A phenylalanine stands out on this surface: a greasy aromatic ring in a neighborhood crowded with arginines, with a few acidic residues between them. It belongs to a bacterial DNA-binding transcriptional regulator of the MarR family. The binder is an antibody Fv, made of a heavy-chain variable domain (HC) and a light-chain variable domain (LC).

Target, MarR family regulator: MTRNDASHAALSDAEELGHEGRAGHEDHAMLKLWLRMLASTTQIEAEIRRRLRERFGISLARFDYMAQLHRYKDGLKMRVLSRYLMVTGGNVTGLTDELEREGMVARAPSPDDRRAWIVSLTPAGRRTFETMASEHEQWILEMFSGLDMKTVKQMHSQLGLLRVHVMRGEAGVEEG

Starting Fv, HC and LC: VH: EVQLQESGPSLVKPSQTLSLTCSVTGVSITNMFNNWIRKFPGNKFEYMGYIVLAVIIYYNPSLKSRISFTRDTSKNQFYLKLNSVTTEDTATYYCAIRAFRIWGAGTTVTVSS VL: DVVMTQSPVSLPVSLGDQASISCRSSQSLRYNKRNTYLHWFLQKPGQSPKLLIYKVTNRVSGVPDRFSGSGSGTDFTFKISRVEAEDLGVYFCFQDLEFPITFGGGTKLEIK

Backbone model:
Amino acid sequence: MTRNDASHAALSDAEELGHEGRAGHEDHAMLKLWLRMLASTTQIEAEIRRRLRERFGISLARFDYMAQLHRYKDGLKMRVLSRYLMVTGGNVTGLTDELEREGMVARAPSPDDRRAWIVSLTPAGRRTFETMASEHEQWILEMFSGLDMKTVKQMHSQLGLLRVHVMRGEAGVEEG
Amino acid sequence: EVQLQESGPSLVKPSQTLSLTCSVTGVSITNMFNNWIRKFPGNKFEYMGYIVLAVIIYYNPSLKSRISFTRDTSKNQFYLKLNSVTTEDTATYYCAIRAFRIWGAGTTVTVSS
Amino acid sequence: DVVMTQSPVSLPVSLGDQASISCRSSQSLRYNKRNTYLHWFLQKPGQSPKLLIYKVTNRVSGVPDRFSGSGSGTDFTFKISRVEAEDLGVYFCFQDLEFPITFGGGTKLEIK
């Protein structure tokens, strides 16, 4: 079985549902789009997860945690990390404890609140993450190989528009 | 209790390869920085480098052409090889983990003809 | 490489005295707003090195509060408020901001 066979089977299932609903309206096109997006992102994420484990022995969760801290050299409060990673505060605390014991991150007191901690990568943790991030980028380039740049830019632009569109229904209050 | 123990030869001839093992009990080395450090006569420490995760390695540039690190996580051990040793490599060799909170006892290696 | 300069080389004391050890780096050891990567350890004769202070001021768990660290940028100080017999040995500063990690030359704390 190749991936093309699995993708073809998924398209056949979505197409069959589209046939049943096409008599009344166009909502099957939107569902087919969603299902293809979900399948594509799930497939890419599964491959990244597999390569992280095989190459570095690290989970995607730990990689993403370090990626967020890499973006903010001065660190982040743990509650902000929890929000960016879309995980519970308990999961962030546990992962922070592990990464700190391993030498990847450090905690420092927040200047605003004596009980809050700011977490940042250590110098060695930053170096380690940058090595992994470099290989991760190469994996993305390999997976997207064969797509021309015009196609890549169009997809990037269209997904950006979709994100704005979805957010529009929730926009109503702007806070500074 | 977490313990580290260095092992290997105490005497090595010039031009040979020095091979050392760090054996770790009480904690897994898998996700930790596995460090090698040496102390020369006269209390001079030199950082040799680390291995972390499966394949991420740092070598001190002063040793880069002669040194290699490997590990076996199933045995909870990590290894140092230093090629083409000279009398200037005579030192006590240490392994360390947990951001230098845990060190081995050290093993003294003399390079002498 | 970051050069670490430690003084004095030898520090004779009487038990109960305060001891003070200086460490200077050739460049700032400040990583970010909250973290400076300067550390202190002790090696007693025949023993493994023992980390005492990390990131300038933080005592490792189990280290007595008579040990303290201070400083910023390139200038750092390690103090023992009241020297006890078990404190004798050689004290080292080191940095792990820039690789390779580099060490001070050591300060031998010994009885007068």

Numbering simply counts along each chain as shown. The phenylalanine is the target's Phe56, and in the starting model HC Val55 and Ile56 rest against it. HC Phe33 and Leu53 cover the target's Met104, while the LC reaches over Lys73, Asp74 and Pro123. Every structure and every outcome here is computed; nothing has been measured. Each mutant is built on the best design so far, the incumbent, and compared with it.

### Mutant 1: HC V52D, LC F99I

This pair of mutations, in CDR-H2 and CDR-L3, is predicted to be neutral, so the starting design remains the incumbent. HC Val52 has only slight contact with the target's Met104 and Thr128, whereas Asp52 hydrogen-bonds to Thr128. LC Phe99 lies against Ala124 and Arg127 of the target, and the smaller Ile99 keeps only Arg127. Perhaps the new polar contact offsets the lost hydrophobic one.

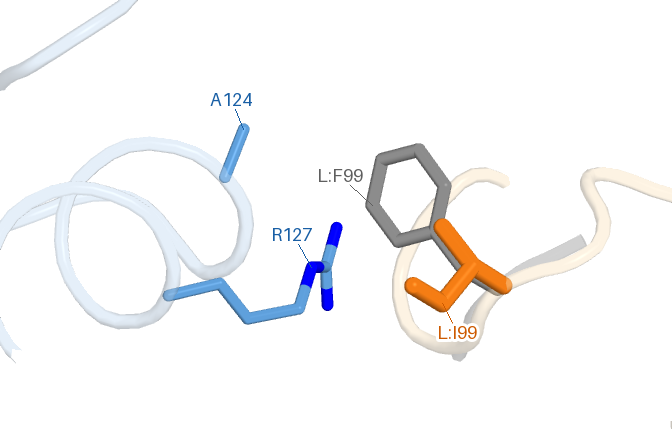
LC F99I beside the target's Ala124 and Arg127, with the old side chain in gray, the new one in orange and the target in blue. Here and below, any dashes link polar atoms that lie close in one sampled model; some don't hold up in repeat predictions, and the text doesn't count them.

### Mutant 2: HC R98P, LC Y31E

Predicted affinity falls, and the incumbent stays. In CDR-H3, Arg98 merely grazes the target's Arg101, while Pro98 touches Glu102 and Gly103. In CDR-L1, Tyr31 covers Lys73 and Pro123 and hydrogen-bonds to Arg126. Glu31 keeps Lys73 and forms a salt bridge with Arg126, but leaves Pro123. Nearby, LC Asn32 loses its hydrogen bond to Ser120 and LC Lys33 lets go of Asp74. An acid suits Arg126, yet it probably can't replace an aromatic ring against proline. The two mutations can't be separated here.

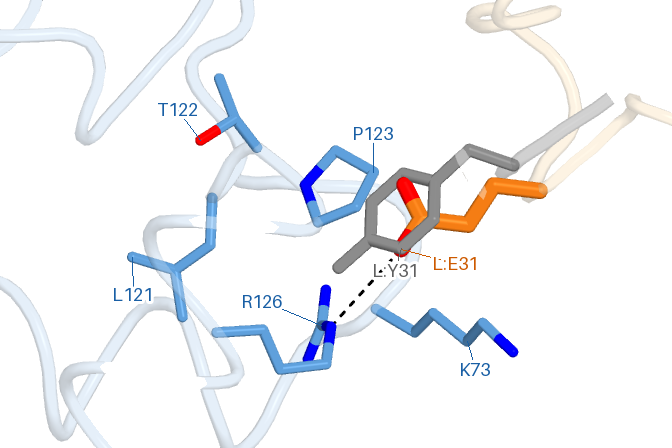
LC Y31E with the target's Lys73, Leu121, Thr122, Pro123 and Arg126.

### Mutant 3: LC N32S, LC F99Y

Together these are predicted to diminish binding, leaving the incumbent in place. The Asn32 side chain, in CDR-L1, hydrogen-bonds to the backbone of the target's Lys73 and to Ser120, and also touches Asp74. Ser32 keeps only Asp74, likely because its side chain is shorter. In CDR-L3, Tyr99 holds the same two neighbors as Phe99, Ala124 and Arg127. The visible loss is therefore at position 32, though that doesn't prove that F99Y is harmless.

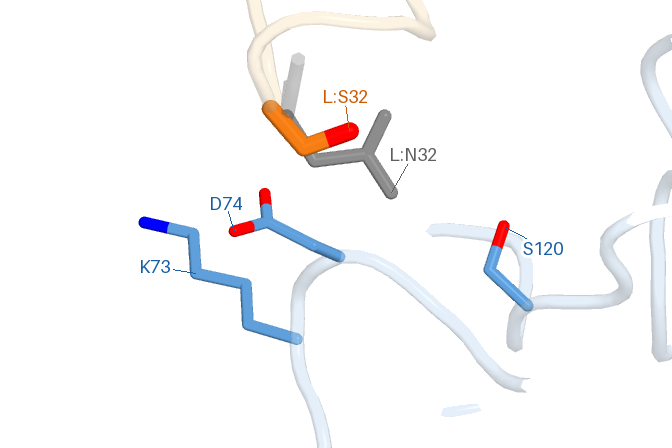
LC N32S with the target's Lys73, Asp74 and Ser120.

### Mutant 4: HC F33L, LC R34L

The prediction is neutral, and the incumbent doesn't change. HC Phe33, in CDR-H1, sits against Gly103, Met104 and Ala124 of the target; Leu33 gives up only the glycine. LC Leu34, in CDR-L1, keeps all of Arg34's neighbors: Ala108, Pro111 and Ile118. Both sites face largely nonpolar residues, which may be why leucine is tolerated.

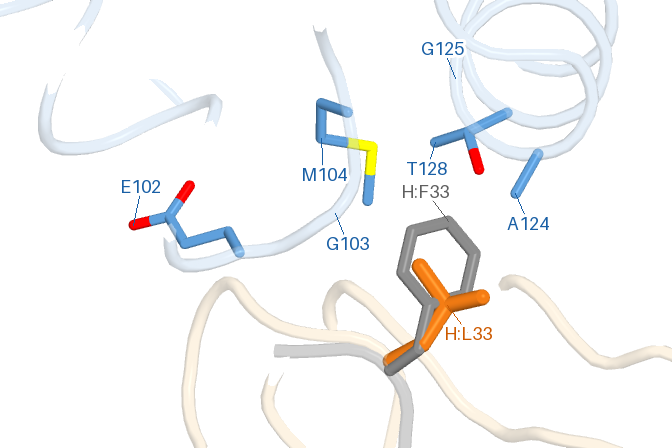
HC F33L with the target's Glu102, Gly103, Met104, Ala124, Gly125 and Thr128.

### Mutant 5: LC Y31G, LC R34K, LC F99N

Predicted affinity drops steeply, so this mutant is set aside. The model finds no trustworthy placement for it, and its new contacts can't be read. What is at stake is clear from the incumbent: Tyr31 on Lys73, Pro123 and Arg126, Arg34 on Ala108, Pro111 and Ile118, and Phe99 on Ala124 and Arg127. Removing two aromatic rings at once plausibly strips away too much nonpolar surface, but the share of each mutation is unknown.

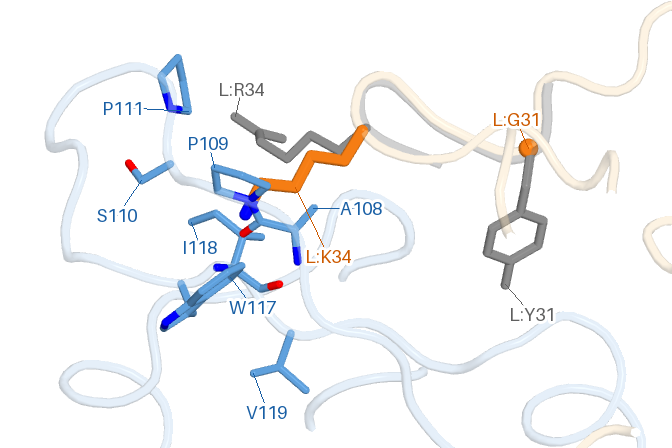
LC Y31G and R34K, laid onto the earlier design's pose, with the target's Ala108, Pro109, Ser110, Pro111, Trp117, Ile118 and Val119.

### Mutant 6: HC F33Y, LC Y31L

This combination is expected to reduce affinity greatly, and the incumbent holds. Again the predicted pose is too uncertain to show new contacts. Tyr33 would add a hydroxyl where Phe33 meets Met104 and Ala124. Leu31 would remove both the ring over Pro123 and the hydroxyl that bonds to Arg126. Either change could hurt, and nothing here tells them apart.

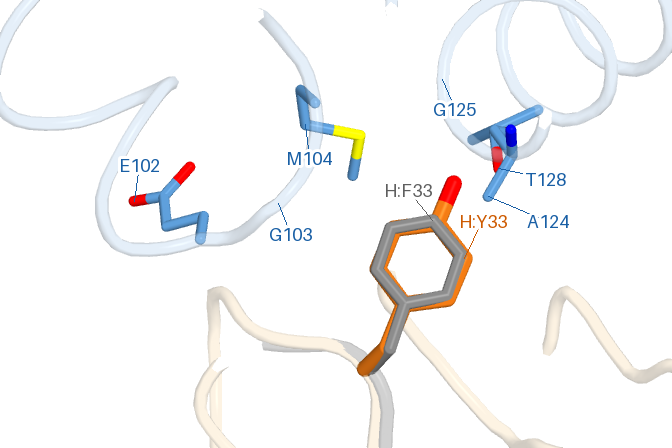
HC F33Y, laid onto the earlier design's pose, with the target's Glu102, Gly103, Met104, Ala124, Gly125 and Thr128.

### Mutant 7: LC Y31I, LC Y37R

The pair is predicted to be strongly deleterious, so the incumbent is kept. Both tyrosines are in CDR-L1 and share the target's Pro123; Tyr37 also touches Thr122. No reliable pose emerges for the mutant. One likely problem is charge, since Arg37 brings a positive group to a region that already holds the target's Lys73 and Arg126.

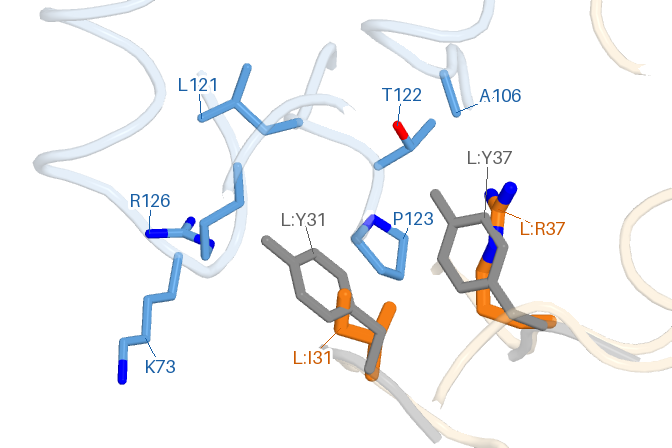
LC Y31I and Y37R with the target's Lys73, Ala106, Leu121, Thr122, Pro123 and Arg126.

### Mutant 8: HC N31H, HC Y50F

Predicted affinity rises, and this mutant becomes the incumbent. His31, in CDR-H1, keeps Asn31's contact with the target's Glu102. In CDR-H2, Tyr50 only brushes Arg127 and Thr128, while Phe50 settles more fully against Arg127. HC Leu53 also reaches Ile58, although LC Leu97 loses Pro123. A ring without a hydroxyl may suit the Arg127 side chain better, but the gain belongs to the pair.

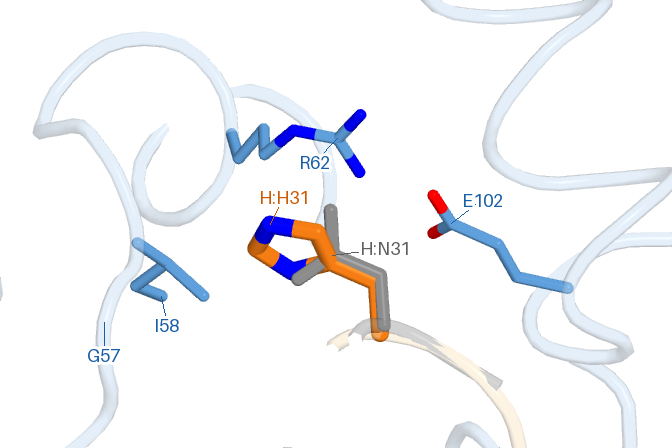
HC N31H with the target's Gly57, Ile58, Arg62 and Glu102.

### Mutant 9: HC F33I, HC L53D

Binding is predicted to be far weaker, and the incumbent stands. Ile33 keeps Met104 and Ala124 and adds a backbone-to-backbone hydrogen bond with the target's Glu102. Position 53 fares worse: Leu53 covers Ile58, Met104 and Met132, while Asp53 has only a faint contact with Phe56. HC Phe50 also leaves Arg127, and LC Tyr31 leaves Pro123. A charged acid is probably a poor replacement for leucine among such nonpolar neighbors.

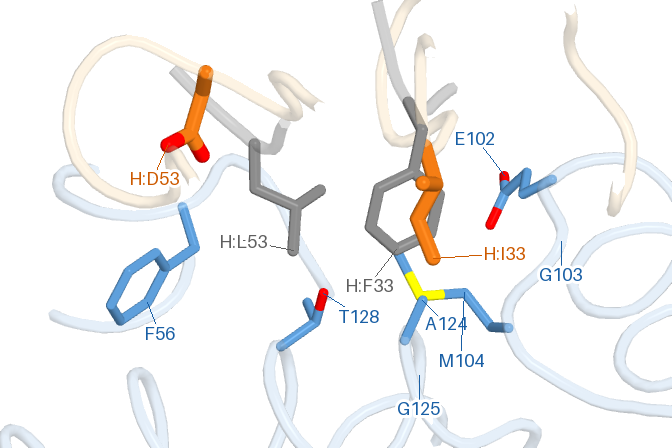
HC F33I and L53D with the target's Phe56, Glu102, Gly103, Met104, Ala124, Gly125 and Thr128.

### Mutant 10: LC Y31K, LC L97T

Predicted affinity is much lower, so nothing carries forward. In the incumbent, Tyr31 covers Lys73 and Pro123, and its side chain hydrogen-bonds to the backbone of the target's Leu121. Leu97, in CDR-L3, has only marginal contact with Pro123. The mutant's pose is unreliable. Repulsion is a fair suspicion, as Lys31 would sit near the target's Lys73 and Arg126.

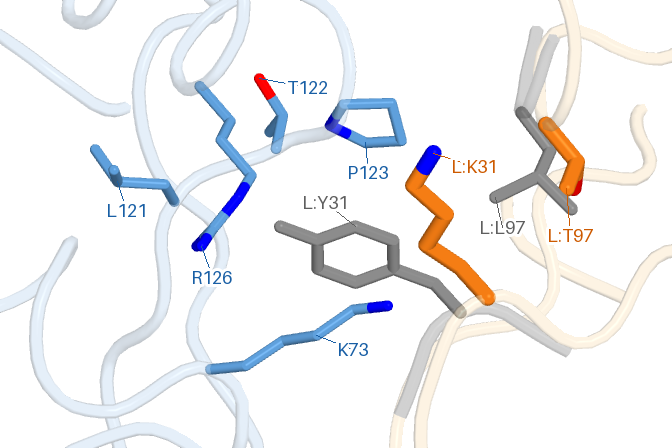
LC Y31K and L97T, laid onto the earlier design's pose, with the target's Lys73, Leu121, Thr122, Pro123 and Arg126.

### Mutant 11: HC R98K, LC Y31I

The two mutations are predicted to diminish binding severely, and the incumbent remains. HC Lys98 touches the target's Arg101 as lightly as Arg98 did. LC Ile31, by contrast, has no lasting contact with the target, and its neighbors Asn32 and Lys33 lose Ser120 and Asp74. Isoleucine lacks both the ring and the hydroxyl of tyrosine, which probably matters here. Suspicion falls on position 31, without proof.

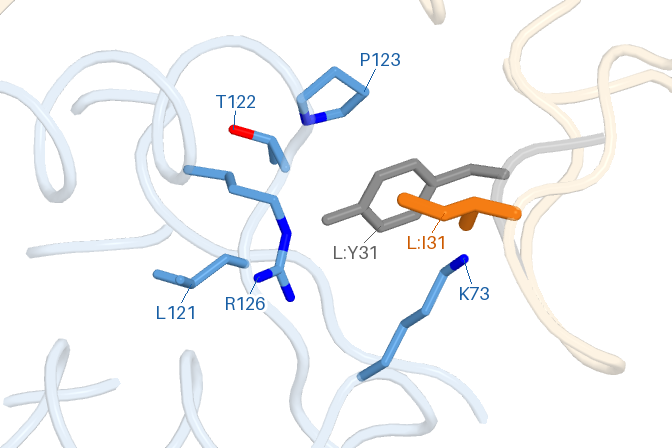
LC Y31I with the target's Lys73, Leu121, Thr122, Pro123 and Arg126.

### Mutant 12: HC I56K, LC N32T

A large drop in affinity is predicted, so the incumbent is unchanged. HC Ile56, in CDR-H2, lies on the target's Phe56, Thr131 and Met132. Lys56 hydrogen-bonds to Thr131 but abandons the other two, perhaps because a charged side chain suits them poorly. LC Thr32 loses Asn32's hydrogen bonds to the Lys73 backbone and Ser120. HC Phe50 and Leu53 lose contacts as well, so the damage can't be assigned to one mutation.

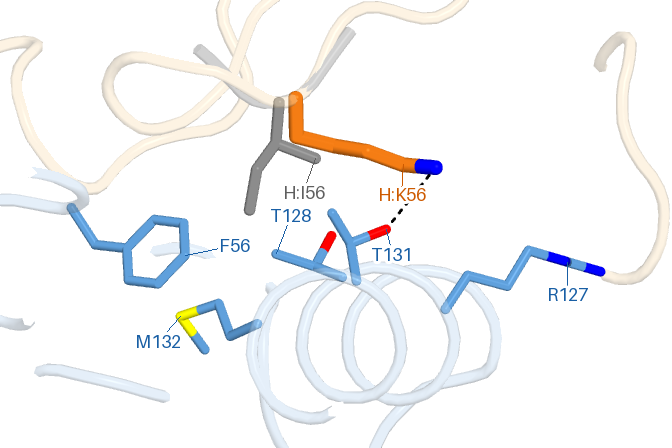
HC I56K with the target's Phe56, Arg127, Thr128, Thr131 and Met132.

### Mutant 13: HC M32F, HC F33I, HC F50Y

This triple mutant is predicted to be highly deleterious, and the incumbent survives. Phe32 gains the target's Arg101, where Met32 had only a light touch on Glu102. Ile33, however, keeps just Met104, and Tyr50 slips back to slight contact with Arg127 and Thr128. HC His31 loses Glu102 and Leu53 loses Met104. The broad loss of contact fits the outcome, but doesn't single out a culprit.

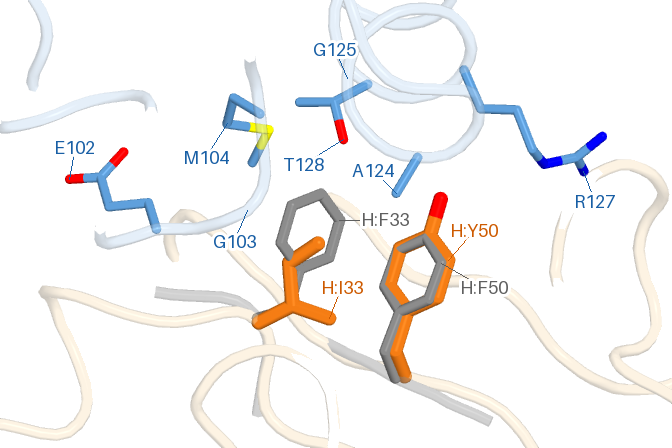
HC F33I and F50Y with the target's Glu102, Gly103, Met104, Ala124, Gly125, Arg127 and Thr128.

### Mutant 14: HC N34L, HC A54K, LC R34Y

Together these are predicted to boost binding, and the mutant becomes the new incumbent. HC position 34 has no steady target contact before or after. HC Ala54, in CDR-H2, only grazes Arg55, whereas the Lys54 side chain hydrogen-bonds to the backbone of the target's Glu54 and lies along Phe56. LC Tyr34 keeps Ala108 and Pro111 and adds Ile118, a nonpolar patch that an aromatic ring may suit. HC His31 now reaches Arg62 too. The three contributions remain unseparated.

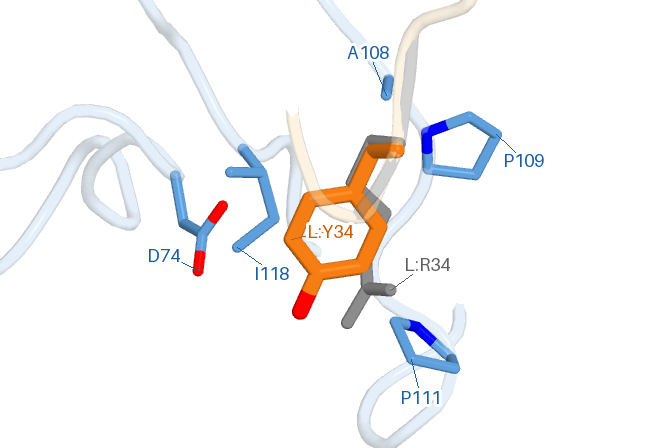
LC R34Y with the target's Asp74, Ala108, Pro109, Pro111 and Ile118.

### Mutant 15: HC F33I, LC L97V

No real change in affinity is predicted, so the incumbent keeps its place. Ile33 retains Gly103, Met104 and Ala124 and adds a backbone-to-backbone hydrogen bond with Glu102. LC Val97 has a weaker hold on Pro123 than Leu97. Elsewhere, HC Val52 gains Thr128, HC Leu53 loses Met104, and LC Tyr31 loses its bond to the Leu121 backbone. These gains and losses may simply cancel.

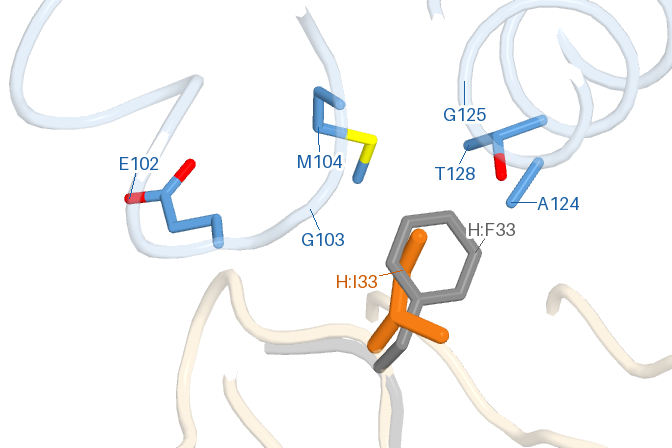
HC F33I with the target's Glu102, Gly103, Met104, Ala124, Gly125 and Thr128.

### Mutant 16: HC F33I, LC V60A, LC L97V

This mutant, too, is predicted to be neutral, and the incumbent stays. It repeats the previous pair and adds V60A in CDR-L2, where neither valine nor alanine has a steady target contact. Ile33 and Val97 behave as before, though LC Tyr34 now loses Ala108. A residue away from the target would be expected to matter little, and the result agrees.

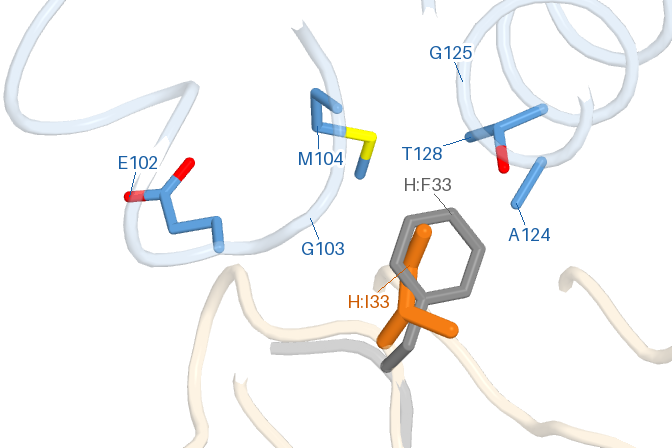
HC F33I, in the mutant that also carries LC V60A and L97V, with the target's Glu102, Gly103, Met104, Ala124, Gly125 and Thr128.

### Mutant 17: HC M32F, HC R98G

Predicted affinity is higher, and this mutant replaces the incumbent. Phe32 lies against the target's Arg101 and Glu102, where Met32 only grazed Glu102; its larger aromatic side chain probably covers more surface. Gly98 makes slight contact with Arg101, Glu102 and Gly103. HC Phe33 gains a backbone-to-backbone hydrogen bond with Glu102, and Val52 gains Thr128, while Leu53 gives up Ile58. The credit is shared.

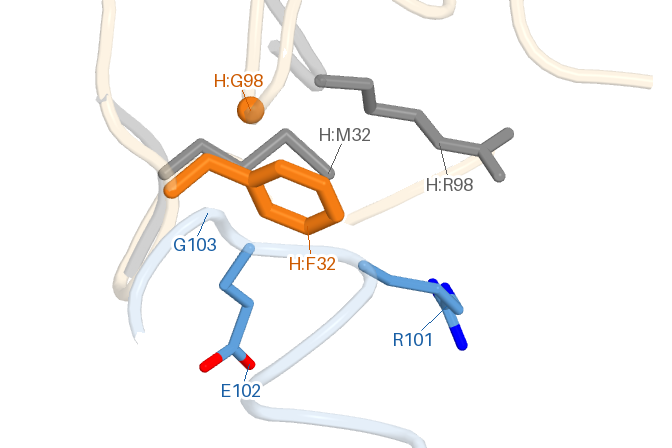
HC M32F and R98G with the target's Arg101, Glu102 and Gly103.

### What this target wants from a binder

The last mutant is the overall best, with predicted affinity far above that of the starting design.

Final Fv, HC and LC: VH: EVQLQESGPSLVKPSQTLSLTCSVTGVSITHFFLNWIRKFPGNKFEYMGFIVLKVIIYYNPSLKSRISFTRDTSKNQFYLKLNSVTTEDTATYYCAIGAFRIWGAGTTVTVSS VL: DVVMTQSPVSLPVSLGDQASISCRSSQSLRYNKYNTYLHWFLQKPGQSPKLLIYKVTNRVSGVPDRFSGSGSGTDFTFKISRVEAEDLGVYFCFQDLEFPITFGGGTKLEIK

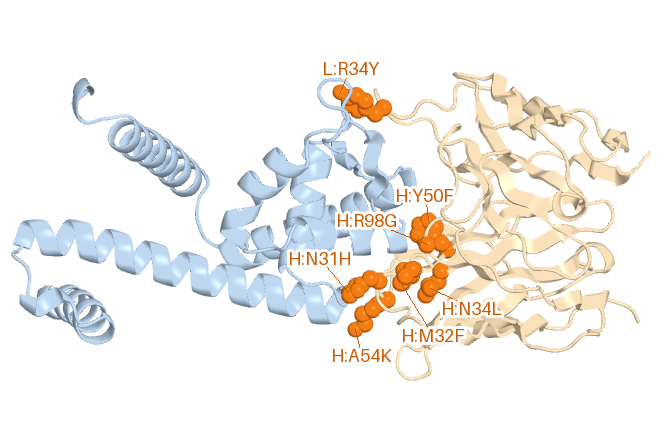
The whole final complex, with the target in pale blue, the binder in pale orange and the side chains that differ from the start as orange spheres.

The predictions most consistently favor tyrosine at LC 31, over the target's Lys73 and Pro123. Every mutant that replaces it, whether with glutamate, glycine, leucine, isoleucine or lysine, is predicted to bind worse, though always alongside another mutation. Next to it, they favor asparagine at LC 32, whose side chain reaches the Lys73 backbone and Ser120; serine and threonine both appear in weaker mutants.

Around the target's Phe56, Met104 and Met132, the predictions favor nonpolar side chains at HC 53 and 56. Aspartate at 53 and lysine at 56 each coincide with large losses. Lysine does appear in a better mutant at HC 54, where it can bond to the Glu54 backbone. HC 33 accepts phenylalanine, leucine or isoleucine when its partners are mild, while tyrosine there remains doubtful.

Phenylalanine at HC 50, against Arg127, and at HC 32, against Arg101 and Glu102, belongs to the best design, although phenylalanine at 32 also appears in one poor mutant. At LC 34, tyrosine looks promising and leucine tolerable over Ala108, Pro111 and Ile118. LC 97 tolerates valine, and LC 99 seems to tolerate isoleucine, but the polar replacements tried at either position came only in weaker mutants. Glycine at HC 98 is part of the best design, while proline and lysine there came with losses that LC 31 may explain. Since most mutations were tried in company, testing them singly would be the natural next step.